# Redesigning a nanobody against an acyl carrier protein

The target is an acyl carrier protein from Chloroflexota.

Target sequence: MSAVEDTVKDIVVKIVHCEREILKPEATFQDMKADSLDMVQVLVALEDEFGIEIPDEDAQKFKNFGDFVSYVEARVAEKKGNA

Starting nanobody, numbered sequentially along the chain: QVQLVESGGGVVQPGRSLRLSCAASGFTSSFGVMGWYRQAPGKQRELVASIDLISGRTNYADSVKGRFTISRDNSKNTMYLQMNSLKPEDTAVYYCAKEDYPKYGPSYTYWGQGTQVTVSS

Folding the sequences together gives this model.
Amino acid sequence: MSAVEDTVKDIVVKIVHCEREILKPEATFQDMKADSLDMVQVLVALEDEFGIEIPDEDAQKFKNFGDFVSYVEARVAEKKGNA
Amino acid sequence: QVQLVESGGGVVQPGRSLRLSCAASGFTSSFGVMGWYRQAPGKQRELVASIDLISGRTNYADSVKGRFTISRDNSKNTMYLQMNSLKPEDTAVYYCAKEDYPKYGPSYTYWGQGTQVTVSS
């Protein structure tokens, strides 16, 4: 489990108030019991934590927790490459 | 532009069913709440049913619980209201609404133009 994934889990648990154990790659937003406001707050928190942008058009394609982690990992790697 | 277009209203006898549809088009966030509101003559607009677009959590007015069901079809960006066991007191103009939650700034609510439902013998 990557440091990015650990941090994403921390953020999701804090905002959504779900059990950390359910945050497997295949976990859906329904599995997490996240509503629309929760997910908007998660996106803002991820942008702030990692210094990245998550446009609405990209976020709308996320189906599960794994999509969040993969997206953030890719953006973090891209940011490091541009530094 | 976001547009909400209702359909499926009409005149029916008590005890019958109707299914309302709300087709959303234009730029819309995947985050928010869609719902049905109704307004009878001389009364305030009231929430009938809502569904959160992420969680799928639903809420219903007490007066329609067990009779009405809200649902959506993500592939068609369409929301439905199945209205069973209709009563004369369900007579109203029914409005589709979508409340968007942007990352920045205040939420917005978009409204359809409404569809008439009349329940009478």

All structures and outcomes here come from computation rather than measurement.

## Step 1: P102L

The binder's P102, in CDR3, only grazes target V40. With P102L in place, the binder is predicted to outperform the starting design, and it becomes the parent, the design on which further replacements are made. Leucine also just brushes V40, so the contacts do not explain the gain.

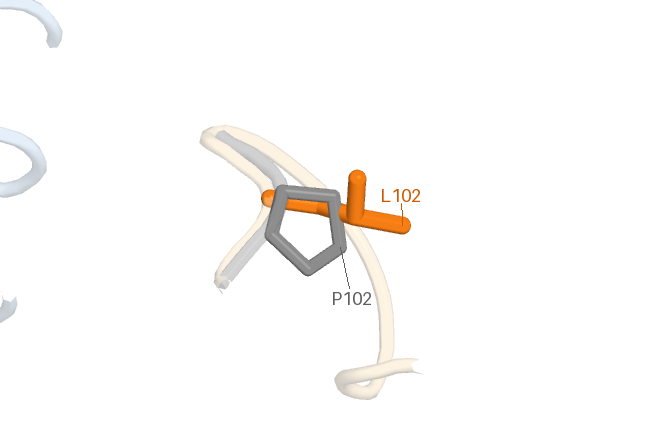
P102L, with no target residue near enough to draw; close-ups show old side chains in gray, new ones in orange and target residues in blue. Dashes in these pictures mark polar contacts in a single prediction; the description keeps to bonds found in a majority of the models.

## Step 2: F31L

In CDR1, F31 rests against target M39, V40, L43 and A59. Given F31L, binding is expected to diminish, so F31 stays. Leucine keeps only V40, and binder S30 and K103 lose contact with target Q60 and V40, respectively. This hydrophobic patch probably needs the broader ring to cover it.

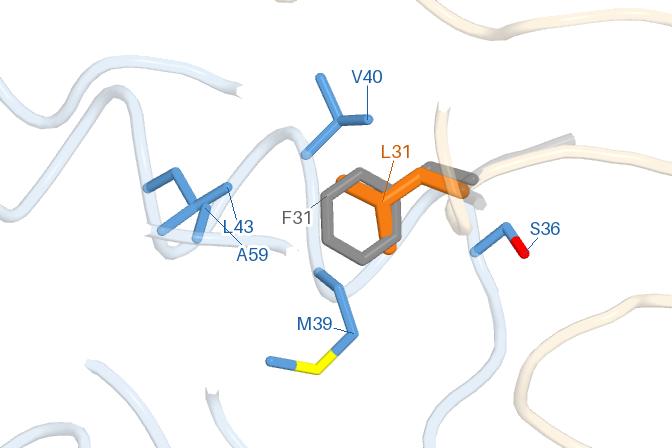
F31L beside target M39, V40, L43 and A59.

## Step 3: Y104P

Y104 in CDR3 touches target V44 and hydrogen-bonds to E47. Y104P renders the binder far less potent in predicted binding and is dropped. Proline makes no lasting contact, and binder K103 loses its packing against target V40, V44 and E47. Proline cannot donate a hydrogen bond, and its constrained backbone may also distort the loop.

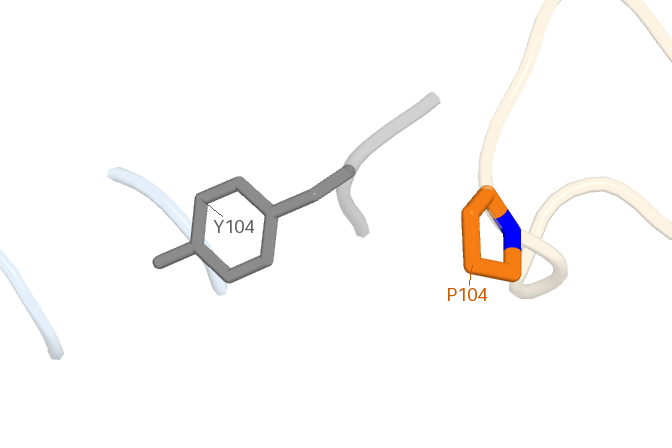
Y104P, with the parent laid onto the new pose and no target residue near enough to draw.

## Step 4: S55N

S55 in CDR2 lies against target D35. In the modelled complex, the S55N variant binds less favorably than the parent, which keeps serine. Asparagine touches target A34 and D35 and hydrogen-bonds to the A34 backbone, but binder I54 loses contact with D35. The new bond may not repay the disturbance to that neighbor.

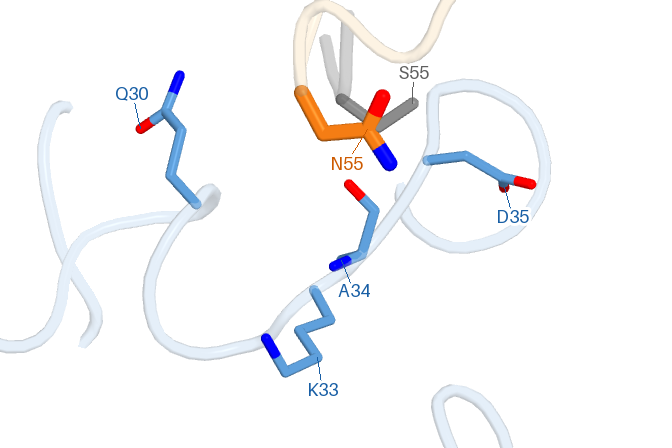
S55N beside target Q30, K33, A34 and D35.

## Step 5: K103N

K103 in CDR3 lies along target V40, L43, V44 and E47, forms salt bridges with E47 and D56, and hydrogen-bonds to the backbone of target I54. Were the binder to take on K103N, the predicted result would be a large loss of binding, so lysine stays. The variant cannot be placed reliably on the target. Short, neutral asparagine presumably lacks both the reach and the charge for this site.

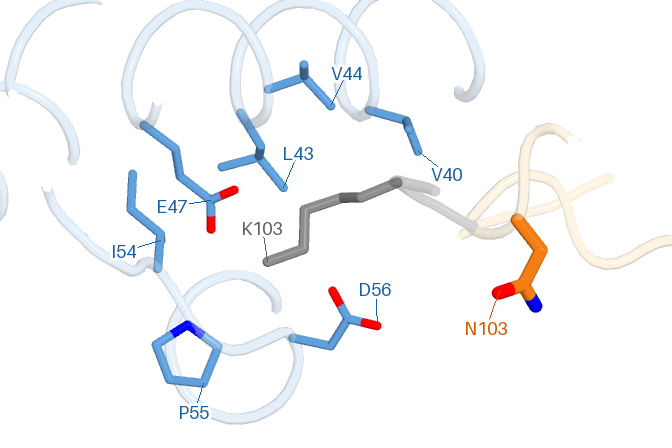
K103N laid onto the parent's pose, near target V40, L43, V44, E47, I54 and D56.

## Step 6: D52T

D52 in CDR2 touches target D35, despite their like charges, and hydrogen-bonds to both the side chain and backbone of target S36. With D52T in place, the binder is predicted to fall far short of the parent, and D52 remains. No dependable bound arrangement emerges. Threonine removes the charge repulsion but probably cannot reproduce the carboxylate's bonds to S36.

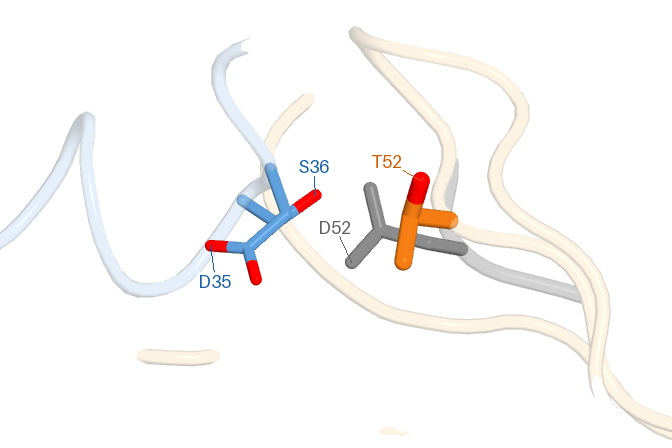
D52T beside target D35 and S36.

## Step 7: D52E+Y104L

This step alters both D52, bonded to target S36, and Y104, which contacts target V44 and E47. Given D52E+Y104L, expected binding is greatly diminished, and neither replacement is kept. Glutamate preserves the bonds to S36, whereas leucine has no stable partner. Losing the bond to E47 is a plausible cause, but the longer acid may contribute, and the two effects cannot be separated.

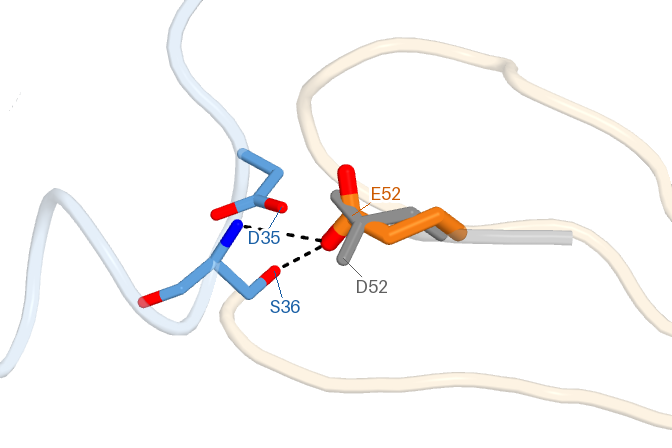
D52E beside target D35 and S36.

## Step 8: Y101D

Y101 in CDR3 sits against target S36 and L37. Y101D renders the binder much weaker in the prediction and is discarded. Its placement on the target is uncertain. Aspartate gives up the ring's packing surface and brings negative charge toward an acidic target, and either could hurt.

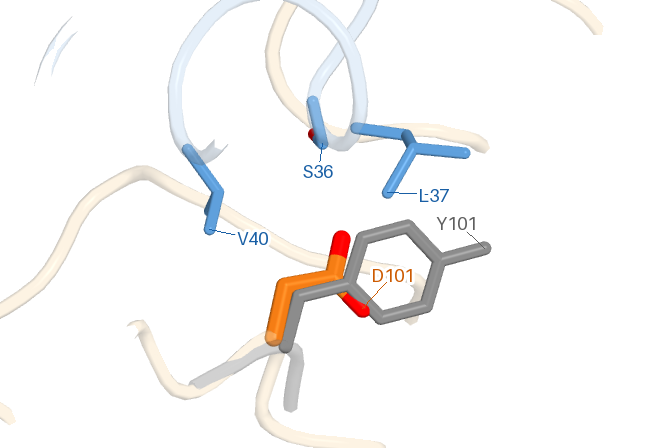
Y101D beside target S36, L37 and V40.

## Step 9: Y104R

The parent's Y104 leans on target V44 and hydrogen-bonds to E47. In the computed complex, the Y104R variant binds about as favorably as the parent, so tyrosine stays. Arginine forms salt bridges with target E47 and D48, and binder S30 gains packing against target Q60. Unlike proline or leucine, both tyrosine and arginine offer E47 a polar partner, which seems to be what matters.

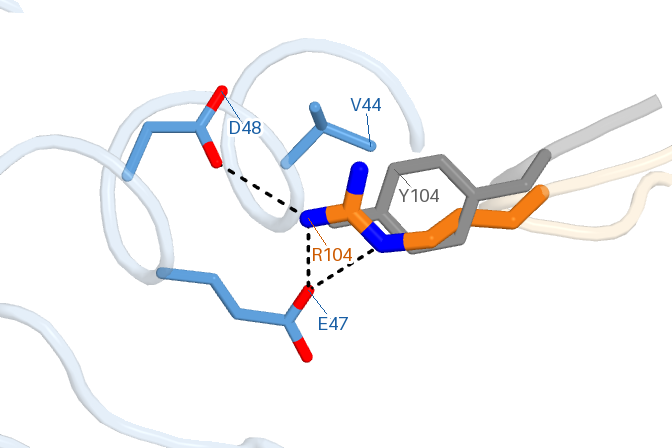
Y104R beside target V44, E47 and D48.

## Step 10: K103M

Binder K103 combines packing along a target helix with salt bridges to E47 and D56. Were the binder to adopt K103M, a loss of binding would be expected, so the parent stands. Methionine touches target L43, V44, E47 and D56, and the loop gains backbone hydrogen bonds to D56. However, the salt bridges vanish and binder Y104 leaves target V44. The loss is milder than with asparagine, suggesting that length and charge both contribute.

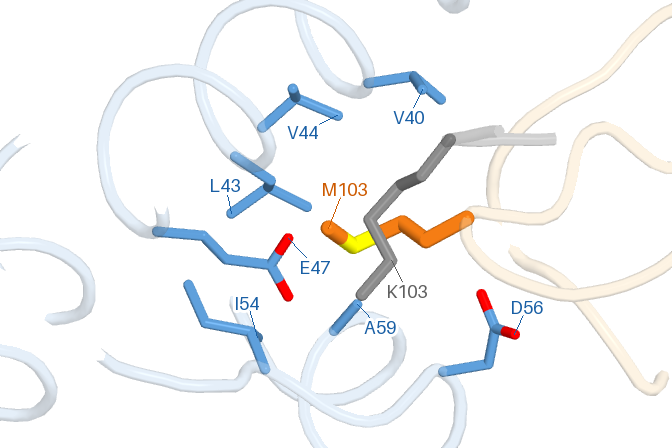
K103M among target V40, L43, V44, E47 and D56.

## Step 11: S30K

S30 in CDR1 hydrogen-bonds to target Q60. With S30K in place, the binder outperforms the parent in predicted binding, and the replacement is carried forward. K30 lies against Q60, bonds to it through its own backbone, and hydrogen-bonds to the backbones of target Q60 and F62. Lysine's length probably brings its amino group to carbonyls that serine cannot reach.

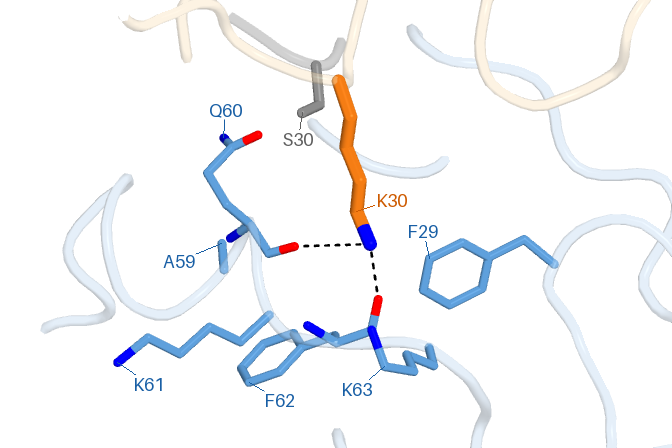
S30K near target A59, Q60, K61 and F62.

## Step 12: Y101Q

In the new parent, Y101 still covers target S36 and L37. Given Y101Q, weaker binding is expected, and tyrosine is retained. Glutamine keeps both partners and adds target V40, while binder I54 loses target M39. A flexible polar side chain may pack less effectively than a ring, even when it touches more residues.

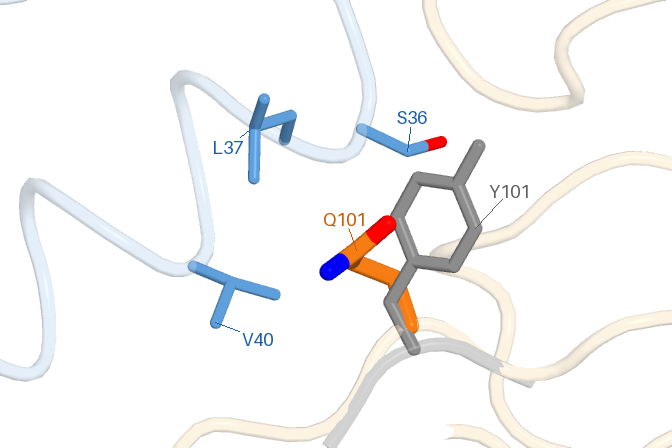
Y101Q beside target S36, L37 and V40.

## Step 13: Y101L

Leucine now replaces the same tyrosine over target S36 and L37. Y101L renders the binder less potent in modelled binding and is set aside. Leucine touches the same residues, so the contacts alone do not explain the loss. With aspartate and glutamine also falling short, a large aromatic surface appears to be preferred.

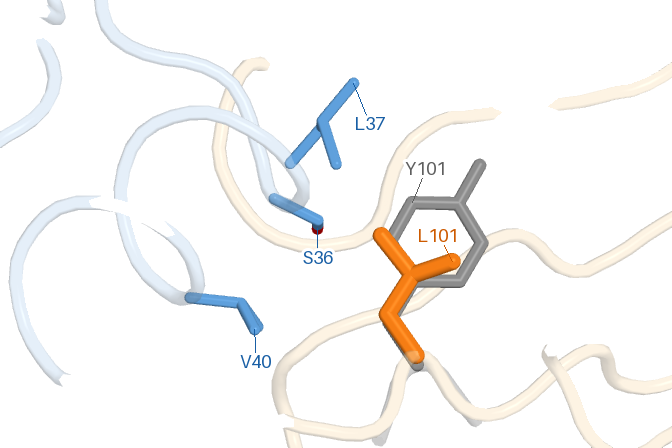
Y101L beside target S36, L37 and V40.

## Step 14: G32A+G105S

G32 in CDR1 hydrogen-bonds through its backbone to target S36, while G105 in CDR3 has no persistent target contact. In the modelled complex, the G32A+G105S variant binds more favorably than the parent, and both replacements are kept. A32 retains the bond, and S105 still has no regular partner. Elsewhere, binder F31 gains contact with target Q60, and binder Y101 with target V40. Replacing flexible glycines may steady the loops, but neither change can be credited alone.

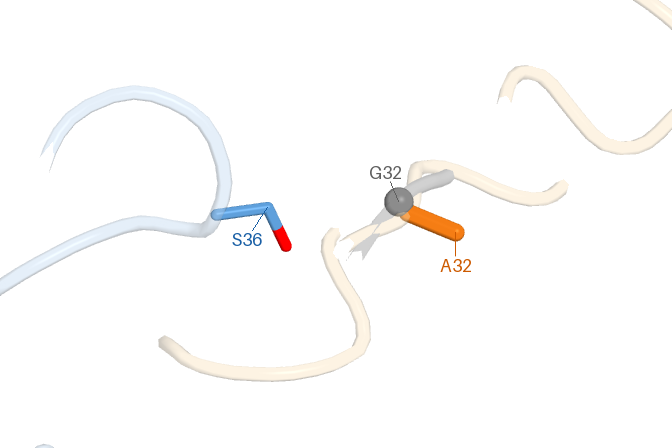
G32A beside target S36.

## Step 15: K30H

Binder K30 touches target Q60 and bonds to the backbone at Q60 and F62. Were the binder to take on K30H, predicted binding would fall, so lysine remains. Histidine still rests against Q60 but makes none of the hydrogen bonds, supporting the idea that lysine's reach matters.

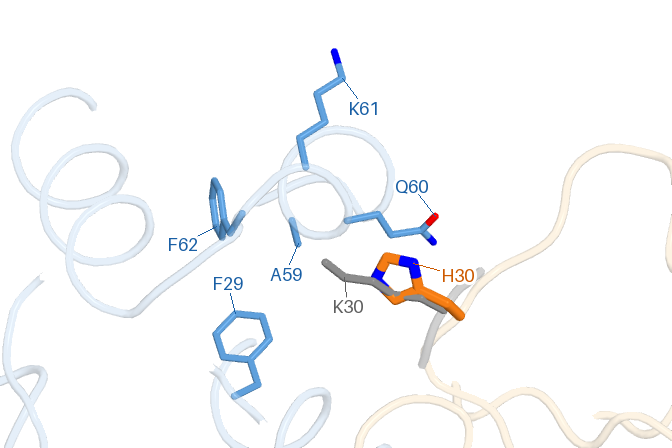
K30H near target A59, Q60, K61 and F62.

## Step 16: F27K

F27 in CDR1 has no consistent contact with the target. With F27K in place, the binder roughly matches the parent in predicted binding, and F27 stays. Lysine finds no lasting partner either, so extra positive charge alone seems to offer little.

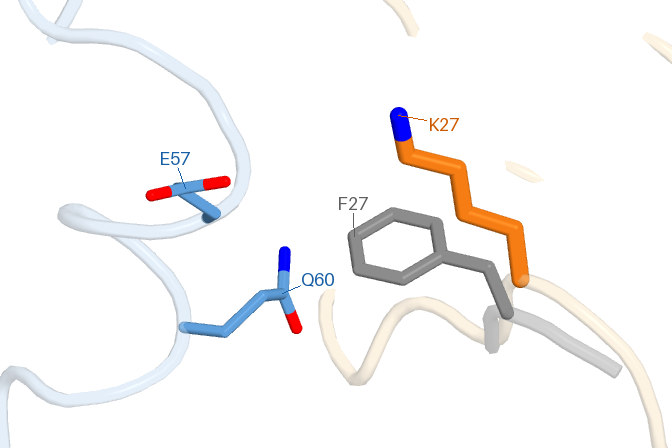
F27K near target E57 and Q60.

## Step 17: A32T

Binder A32 holds target S36 through a backbone hydrogen bond. Given A32T, expected binding is essentially unaltered, and alanine is kept. Threonine preserves the bond, and binder F27 now touches target Q60. The backbone makes the contact here, which likely explains why either small side chain serves.

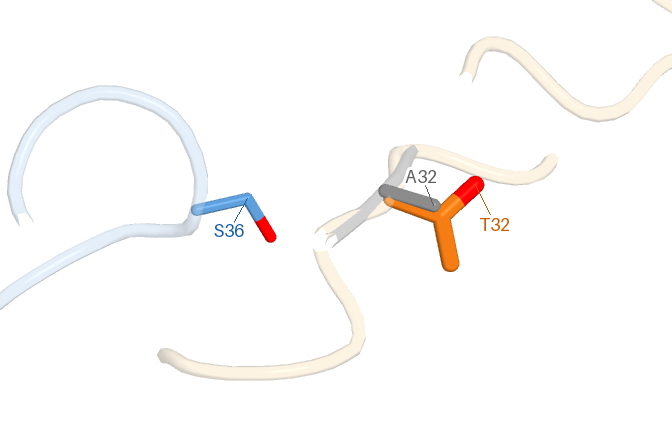
A32T beside target S36.

## The final design

The best design carries S30K+G32A+P102L+G105S. It is predicted to bind far better than the starting nanobody, and its interface is modelled with confidence.

Final sequence: QVQLVESGGGVVQPGRSLRLSCAASGFTSKFAVMGWYRQAPGKQRELVASIDLISGRTNYADSVKGRFTISRDNSKNTMYLQMNSLKPEDTAVYYCAKEDYLKYSPSYTYWGQGTQVTVSS

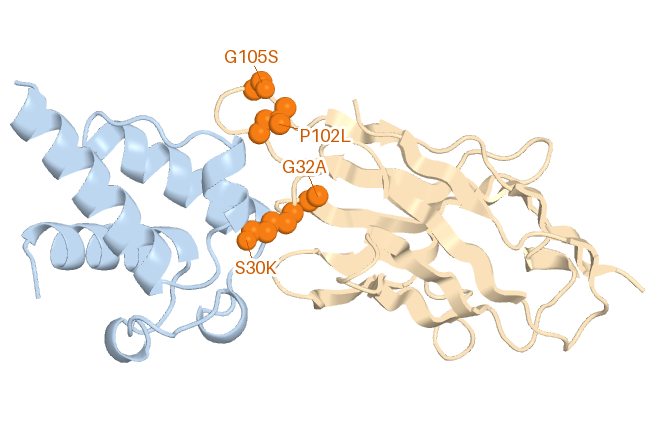
The final complex, with the target in pale blue, the binder in pale orange and side chains that differ from the start as orange spheres.

## What this target wants from a binder

The predictions favor aromatic rings at binder positions 31 and 101, with phenylalanine over target M39, V40, L43 and A59, and tyrosine over target S36, L37 and V40. They favor lysine at binder 103, bridging target E47 and D56, and a long hydrogen-bond donor, tyrosine or arginine, at binder 104. Binder D52 suits target S36, and binder K30 reaches the backbone of target Q60 and F62.

Around these anchors, the preferred binder has serine at 55, leucine at 102, and alanine or threonine at 32 together with serine at 105. The predictions argue against removing the rings at 31 and 101, neutralizing or shortening either lysine, trading D52 for threonine, or placing proline at 104.